# Nanobody replacements at a helix and loop site on a sulfur carrier protein

A surface that mixes acidic side chains, hydrophobic residues and exposed backbone asks several things of a binder at once. Its charged and polar groups need partners to make up for displaced water, while its nonpolar patches need a close fit. The site considered here, a helix with its flanking loops and a nearby strand, lies on the bacterial molybdopterin synthase sulfur carrier subunit.

Target sequence: MKIYVKYFASIRDIMGTECANLDIEESISVDELWQGLIVGKETPQKVLVAVNYEYVNMNYKLKEGDEVAFFPPVTGG

The binder is a 122-residue nanobody (VHH) with this starting sequence: QVQLVESGGGVVQPGRSLRLSCAASGFTFSNYAMGWYRQAPGKQRELVASISSKGHLINYADSVKGRFTISRDNSKNTMYLQMNSLKPEDTAVYYCATNLPDYELDIYRAHWGQGTQVTVSS

Structure prediction before any mutation:
């Protein structure tokens, strides 16, 4: 299952990159995705998440080819 | 009290293998992702591998892909790193890490173990 991740604004600075391309074996929630991505980095607890240009909550289950965007709270984007 | 304790480091010849363990306590291990970082003398700490709470998302640094395998046993609150085909450039202190919520500061805070030394030399 291929997942495409993009980071915006201050999230990009924390993560040190603009994107990540992932290949995962099973569907996971956005929460599990985010927790796995932030290991070793200190981040805001509240982040905004969009999947395929629509805001979702952290319980959203990822599907093949999803484009996941992470934004800081109170973002201009 | 959150504790992460690494073990399994040592001095080995190039081409040999080591298995690191990280024993975790003081939090619900199965709810959180875990990772291995390393730091060689004079270098910045770098991510080696990470594994999501249920093990479905695994990432590796390019320099270790195909040689290192991260795993976890949630019933034993332990994460592992199998390091095969070791090279001198793998010489570093290896740290296990996790991120836990800090509700007073409204962040996820990184927690680190003390580290275990791995030395690969002729």
């Amino acid at each position: 299952m291929k997942i495409y991740v993009k980071y915006f604004a201050s999230i990009r600075d924390i993560m040190g990159t603009e994107c990540a391309n992932l290949d995962i074996e099973e569907s996971i929630s956005v929460d599990e995705l985010w927790q796995g991505l932030i290991v070793g980095k200190e981040t805001p607890q509240k982040v905004l998440v969009a999947v395929n240009y629509e805001y979702v909550n952290m319980n959203y289950k990822l599907k093949e080819g999803d484009e996941v965007a992470f934004f800081p709270p109170v973002t201009g984007g | 009290q959150v504790q992460l304790v690494e073990s399994g480091g040592g001095v080995v010849q190039p081409g040999r293998s080591l298995r690191l363990s990280c024993a975790a306590s003081g939090f619900t291990f199965s709810n959180y992702a875990m990772g291995w970082y390393r730091q060689a003398p004079g270098k910045q700490r770098e991510l080696v591998a990470s594994i999501s709470s249920k093990g479905h998302l695994i990432n590796y640094a390019d320099s270790v892909k195909g040689r290192f395998t991260i795993s976890r046993d949630n019933s034993k609150n332990t994460m592992y790193l199998q390091m095969n085909s070791l090279k001198p450039e793998d010489t570093a202190v290896y740290y296990c890490a996790t991120n836990l919520p800090d509700y007073e500061l409204d962040i996820y805070r990184a927690h680190w173990g003390q580290g275990t030394q791995v030395t690969v030399s002729s």

Numbering is sequential along each chain and follows no antibody scheme. The structures and binding effects are all computed predictions, however plausible, and none is measured. Each candidate is made from the current lead, initially the starting nanobody, and compared with it.

## CDR2 and its surroundings near the target's E26 and E32

The first candidate combines G to S at position 55 with H to R at position 56, both in CDR2. For the binder in complex with the target, the pair is predicted to enhance affinity, and it becomes the current lead. H56 hydrogen-bonds to the target's E26 and rests against I28. R56 keeps the I28 contact, forms a salt bridge with E26 and reaches E32 on the helix. A long cation plausibly suits these acidic neighbors. Position 55 only grazes E32 before and after, but its contribution cannot be separated.

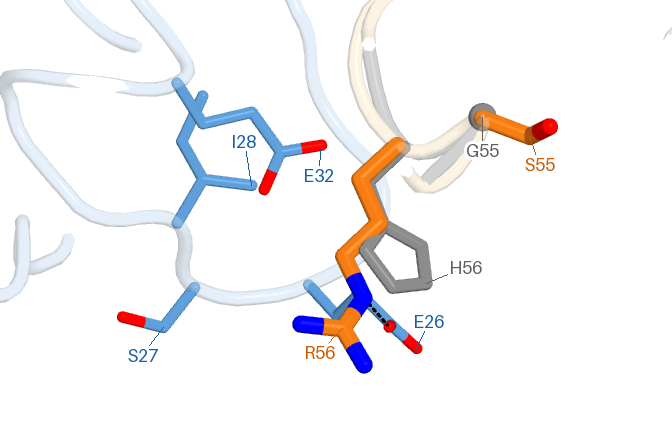
H to R at position 56 and G to S at position 55, with old side chains in gray, new ones in orange and target E26, S27, I28 and E32 in blue. The close-ups each come from a single predicted structure, whose polar contacts are dashed; only those that persist from model to model count as bonds in the text.

The next candidate pairs S to D at position 53 with R to N at position 56. In terms of predicted binding, it is a step backward and is set aside. N56 offers the target's E26 a hydrogen bond in place of the salt bridge, while D53 brings a negative charge close to E32. Binder S52 also loses its hydrogen bond to E32, although K54 gains a salt bridge there. Lost attraction and added repulsion may both contribute.

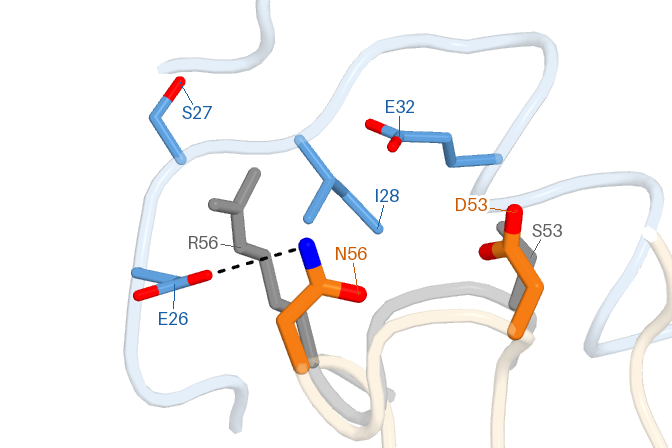
R to N at position 56 and S to D at position 53, with target E26, S27, I28 and E32.

M to I at position 34, in CDR1, comes with S to H at position 55. The modelled variant seems to bind less strongly than the current lead, which stands. Old and new residues alike only skim the target, position 34 at V39 and position 55 at E32. Binder L57 loses contact with target L22 and L37, so the effect may be indirect.

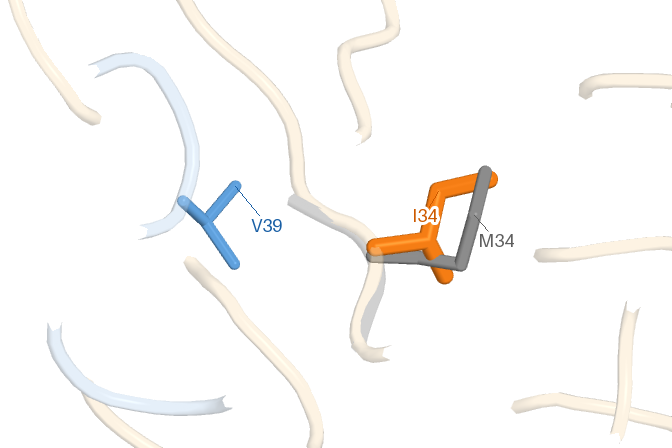
M to I at position 34, with target V39.

## The target's helix and the loop running to Q45

Another candidate joins S to A at position 50, in CDR2, with Y to E at position 103, in CDR3. The combination is computed to enhance affinity, and both replacements are carried forward. A50 lies against the target's V39 as serine does, without bringing a hydroxyl to that nonpolar side chain. E103 exchanges tyrosine's packing against target Q45 for a hydrogen bond. Either change could account for the gain.

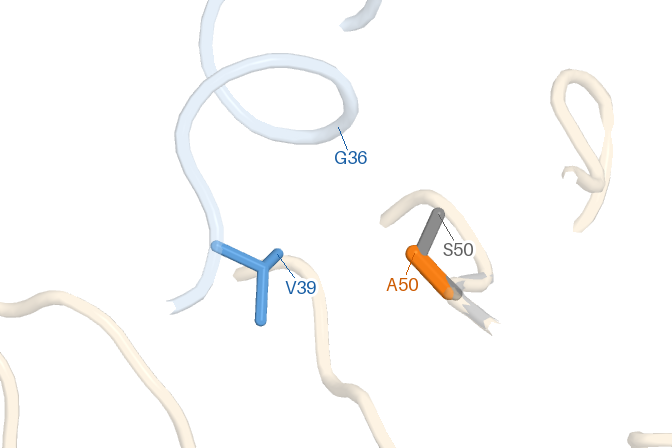
S to A at position 50, with target G36 and V39.

Y to W at position 108, in CDR3, is a predicted improvement in binding and enters the current lead. Both rings sit against the target's Q35, I38 and Q45, and both residues make a main-chain hydrogen bond with T43. Tyrosine's hydrogen bond to Q35 is lost, which suggests that the broader indole covers this patch well enough to outweigh it.

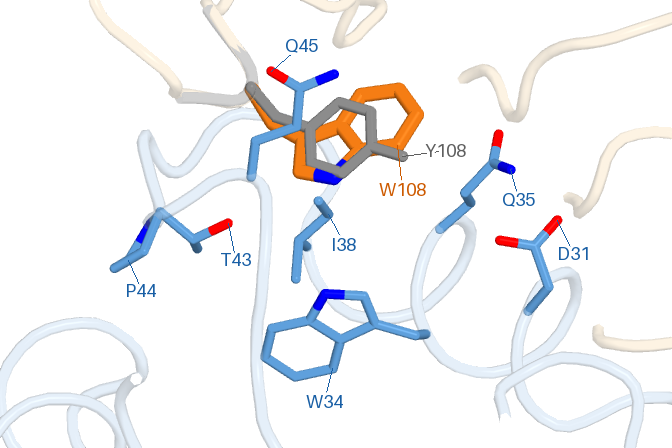
Y to W at position 108, with target residues including Q35, I38, T43 and Q45.

With K to R at position 54 and W to V at position 108, the nanobody is predicted to bind far less strongly, and neither replacement is kept. R54 preserves lysine's contacts with target E32. V108 retains those with target I38, Q45 and T43 but no longer reaches Q35, and binder R56 loses its salt bridge to E32. Removing the large ring is a plausible cause, though this pair does not isolate it.

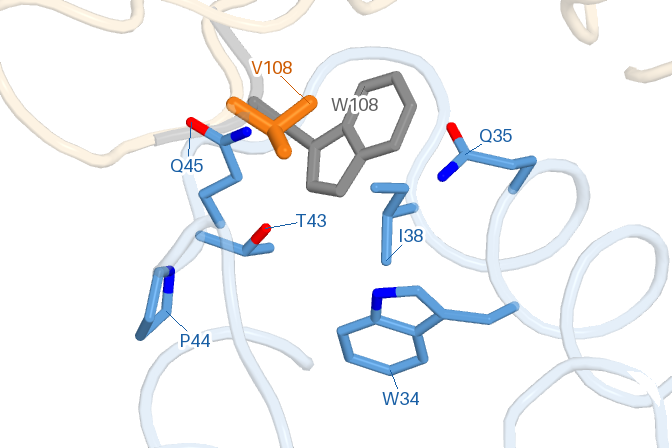
W to V at position 108, with target residues including Q35, I38, T43 and Q45.

## The loops on either side of the target's helix

K takes the place of the CDR2 arginine in the next candidate, R to K at position 56. In the modelled complex this is an affinity-reducing change, so arginine stays. In the current lead, R56 forms salt bridges with target E26 and E32. Lysine keeps E26 and I28 but loses E32, as does the nearby binder residue K54. Positive charge alone thus appears insufficient, perhaps because arginine's broad guanidinium group is better at spanning the glutamates.

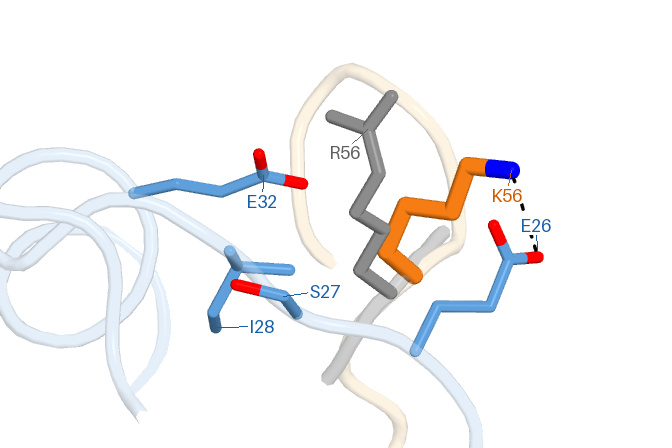
R to K at position 56, with target E26, S27, I28 and E32.

E to L at position 103 together with W to I at position 108 is a step backward in computed binding, and the current lead is unchanged. Leucine cannot make glutamate's side-chain hydrogen bond and scarcely meets the target's Q45. I108, like valine, falls short of target Q35. Both losses are plausible costs, and their shares remain unresolved.

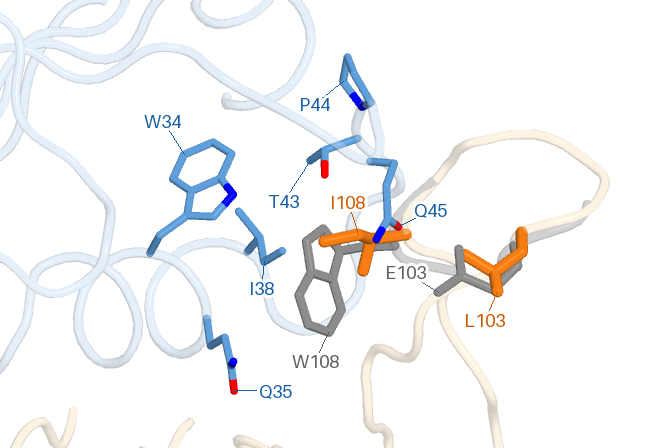
W to I at position 108 and E to L at position 103, with target residues including Q35, I38 and Q45.

The candidate carrying R to L at position 56 is expected to bind less strongly than the current lead and is dropped. Leucine still touches target E26 and I28, but it forms no salt bridge and misses E32. Nonpolar contact seems a poor substitute for charge pairing at this acidic patch.

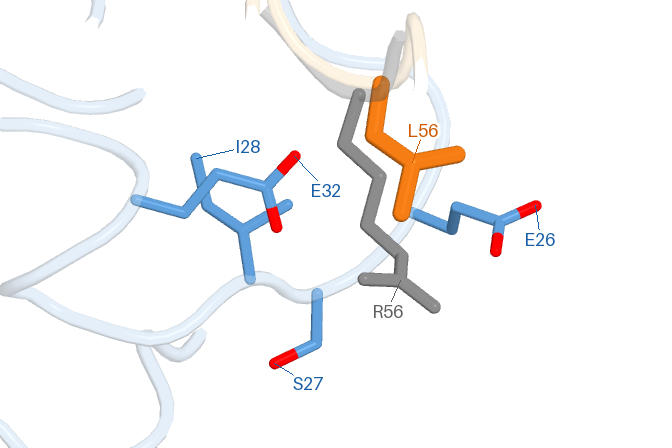
R to L at position 56, with target E26, S27, I28 and E32.

I to R at position 107, in CDR3, is predicted to reduce affinity, so isoleucine remains. Either side chain lies against the target's T43, and arginine gains no salt bridge with nearby E42. Meanwhile, binder E103 loses its hydrogen bond to target Q45, and the backbone of binder A110 loses its bond to E42. The longer, charged residue may unsettle the surrounding loop.

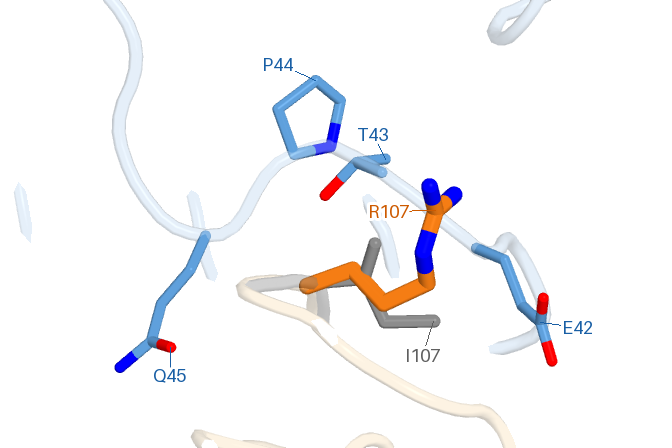
I to R at position 107, with target E42, T43, P44 and Q45.

## CDR1 and CDR2 along the target's helix and strand

N to D at position 31, in CDR1, is neither a gain nor a loss in predicted binding and is not adopted. Both residues make only glancing contact with the target's Q35, probably leaving the added charge too peripheral to matter.

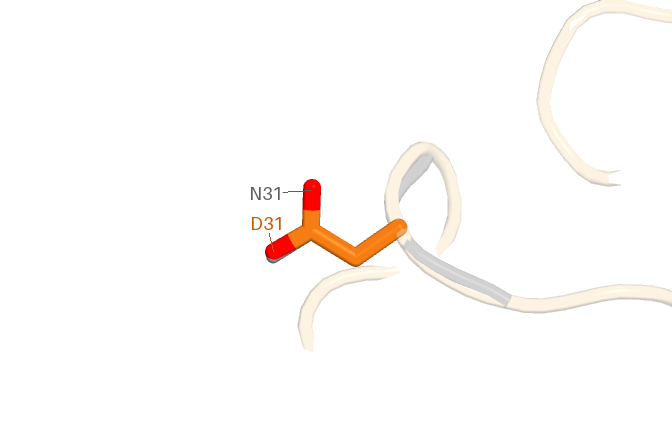
N to D at position 31, with no target residue close enough to be drawn.

With L to Y at position 57, in CDR2, the modelled nanobody seems to bind more strongly, and it becomes the current lead. Leucine occupies a hydrophobic patch formed by the target's strand residues L22 and I24 and helix residues L33, G36 and L37. Tyrosine contacts the same patch except for I24, and binder N99 loses a hydrogen bond to the backbone of target I38. The contacts alone do not explain the gain, although a flat ring may fit better over the small G36.

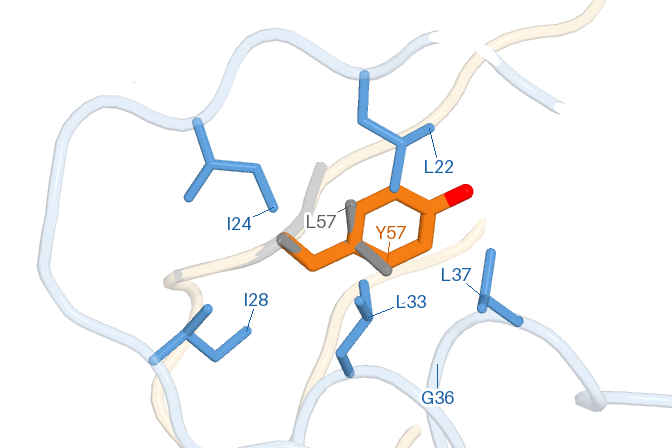
L to Y at position 57, with target L22, I24, I28, L33, G36 and L37.

Y to L at position 57 is then combined with E to D at position 103. The pair is computed to reduce affinity, and the current lead stands. L57 touches the same target residues as tyrosine, and D103 keeps the hydrogen bond to target Q45, though the backbone of binder R56 loses its bond to target E32. The result agrees with the preceding preference for tyrosine, leaving the effect of the shorter acid unknown.

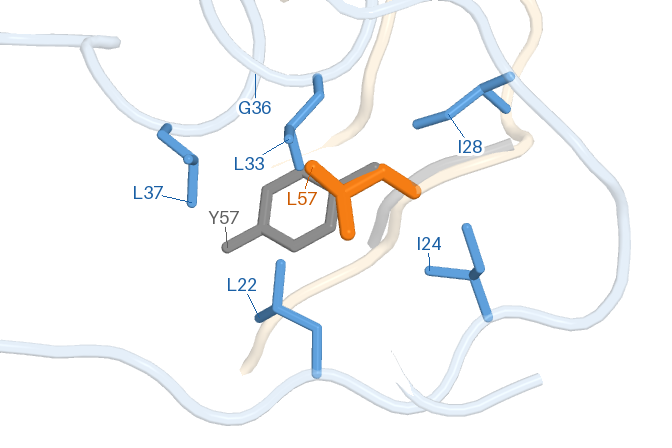
Y to L at position 57, with target L22, I24, I28, L33, G36 and L37.

M to I at position 34, now on its own, leaves predicted binding about level with the current lead, and methionine is retained. Either residue only brushes the target's V39. This points to histidine at position 55 as the likelier liability in the earlier pair, although the surrounding sequence has since changed.

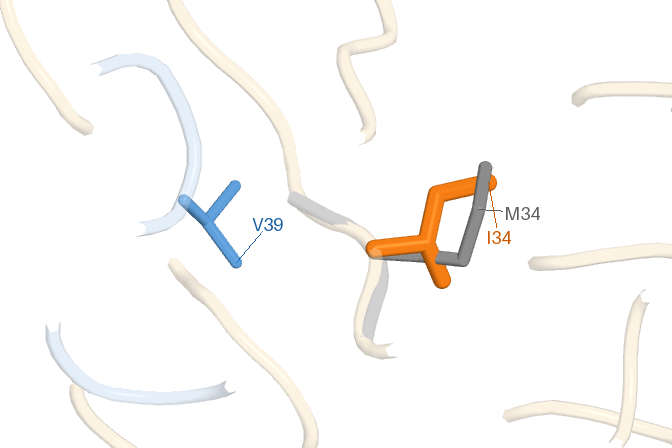
M to I at position 34, with target V39.

## CDR3 and the backbone of the target's loop

The candidate with N to W at position 99 is predicted to bind far less strongly than the current lead and is discarded. N99 hydrogen-bonds to the backbone of target G40 and K41. Tryptophan lies against V39 and G40 without making those bonds. The binder's framework residue Y37 also loses its packing against V39 and G40, and its hydrogen bond shifts from the V39 backbone to that of G40. The bulky ring probably crowds a space suited to a small polar group.

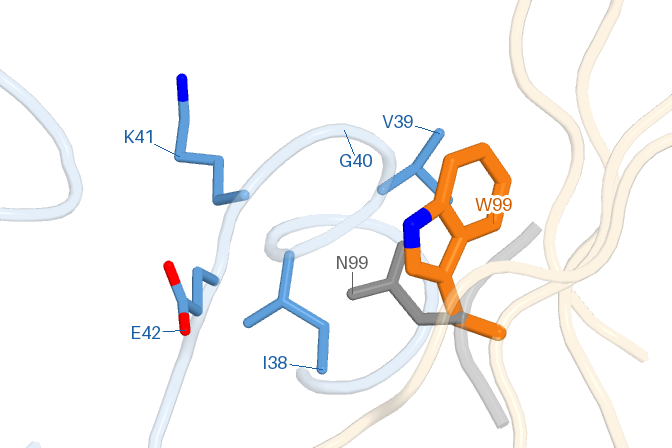
N to W at position 99, with target I38, V39, G40, K41 and E42.

D to G at position 106 is an affinity-neutral change in the computed complex, and aspartate stays. The hydrogen bond with target Q45 runs from backbone to backbone and survives in glycine, so the acidic side chain appears to add little.

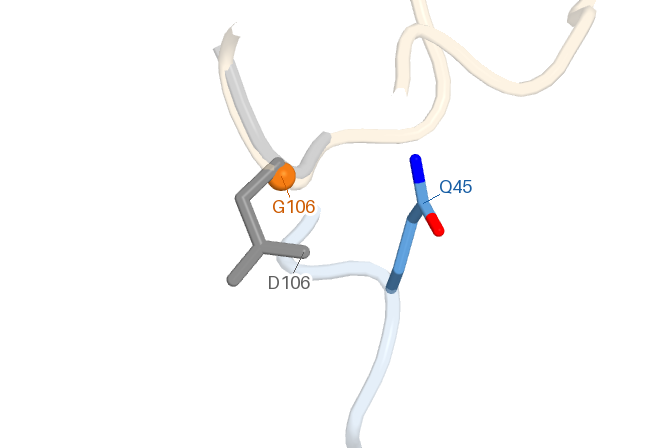
D to G at position 106, with target Q45.

## The interface as a whole

The best design overall carries A50, S55, R56, Y57, E103 and W108. Its predicted binding is far better than that of the starting nanobody, and its interface is modelled with confidence.

Its sequence is: QVQLVESGGGVVQPGRSLRLSCAASGFTFSNYAMGWYRQAPGKQRELVAAISSKSRYINYADSVKGRFTISRDNSKNTMYLQMNSLKPEDTAVYYCATNLPDEELDIWRAHWGQGTQVTVSS

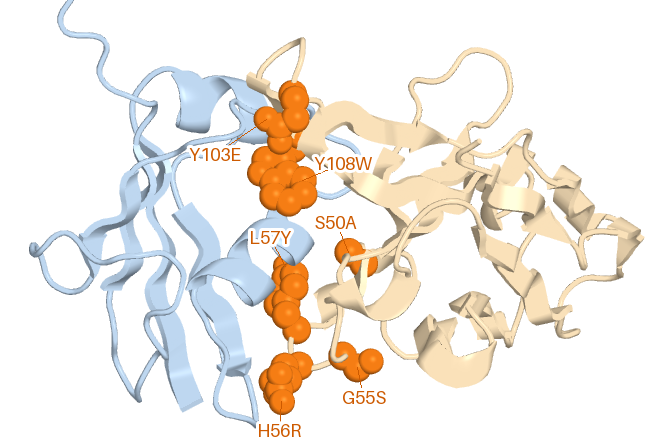
The whole final complex, with the target in pale blue, the binder in pale orange and side chains that differ from the start as orange spheres.

In the binder's CDR2, the predictions favor arginine at position 56 to span the target's E26 and E32, and tyrosine over leucine at position 57 on the hydrophobic patch between strand and helix. In CDR3, they favor tryptophan at position 108 against target Q35, I38 and Q45, a compact hydrogen-bonding asparagine at position 99, and isoleucine over arginine at position 107. Alanine at position 50 and glutamate at position 103 are favored as a pair, while serine at position 55 is supported over glycine only alongside R56. Binder positions 31, 34 and 106 tolerate the replacements tried.

The predictions argue against shorter or uncharged residues at position 56 and against bulk at position 99. On the less direct evidence of paired replacements, they also disfavor small branched side chains at position 108, histidine at position 55, and an acid at position 53 beside the target's E32.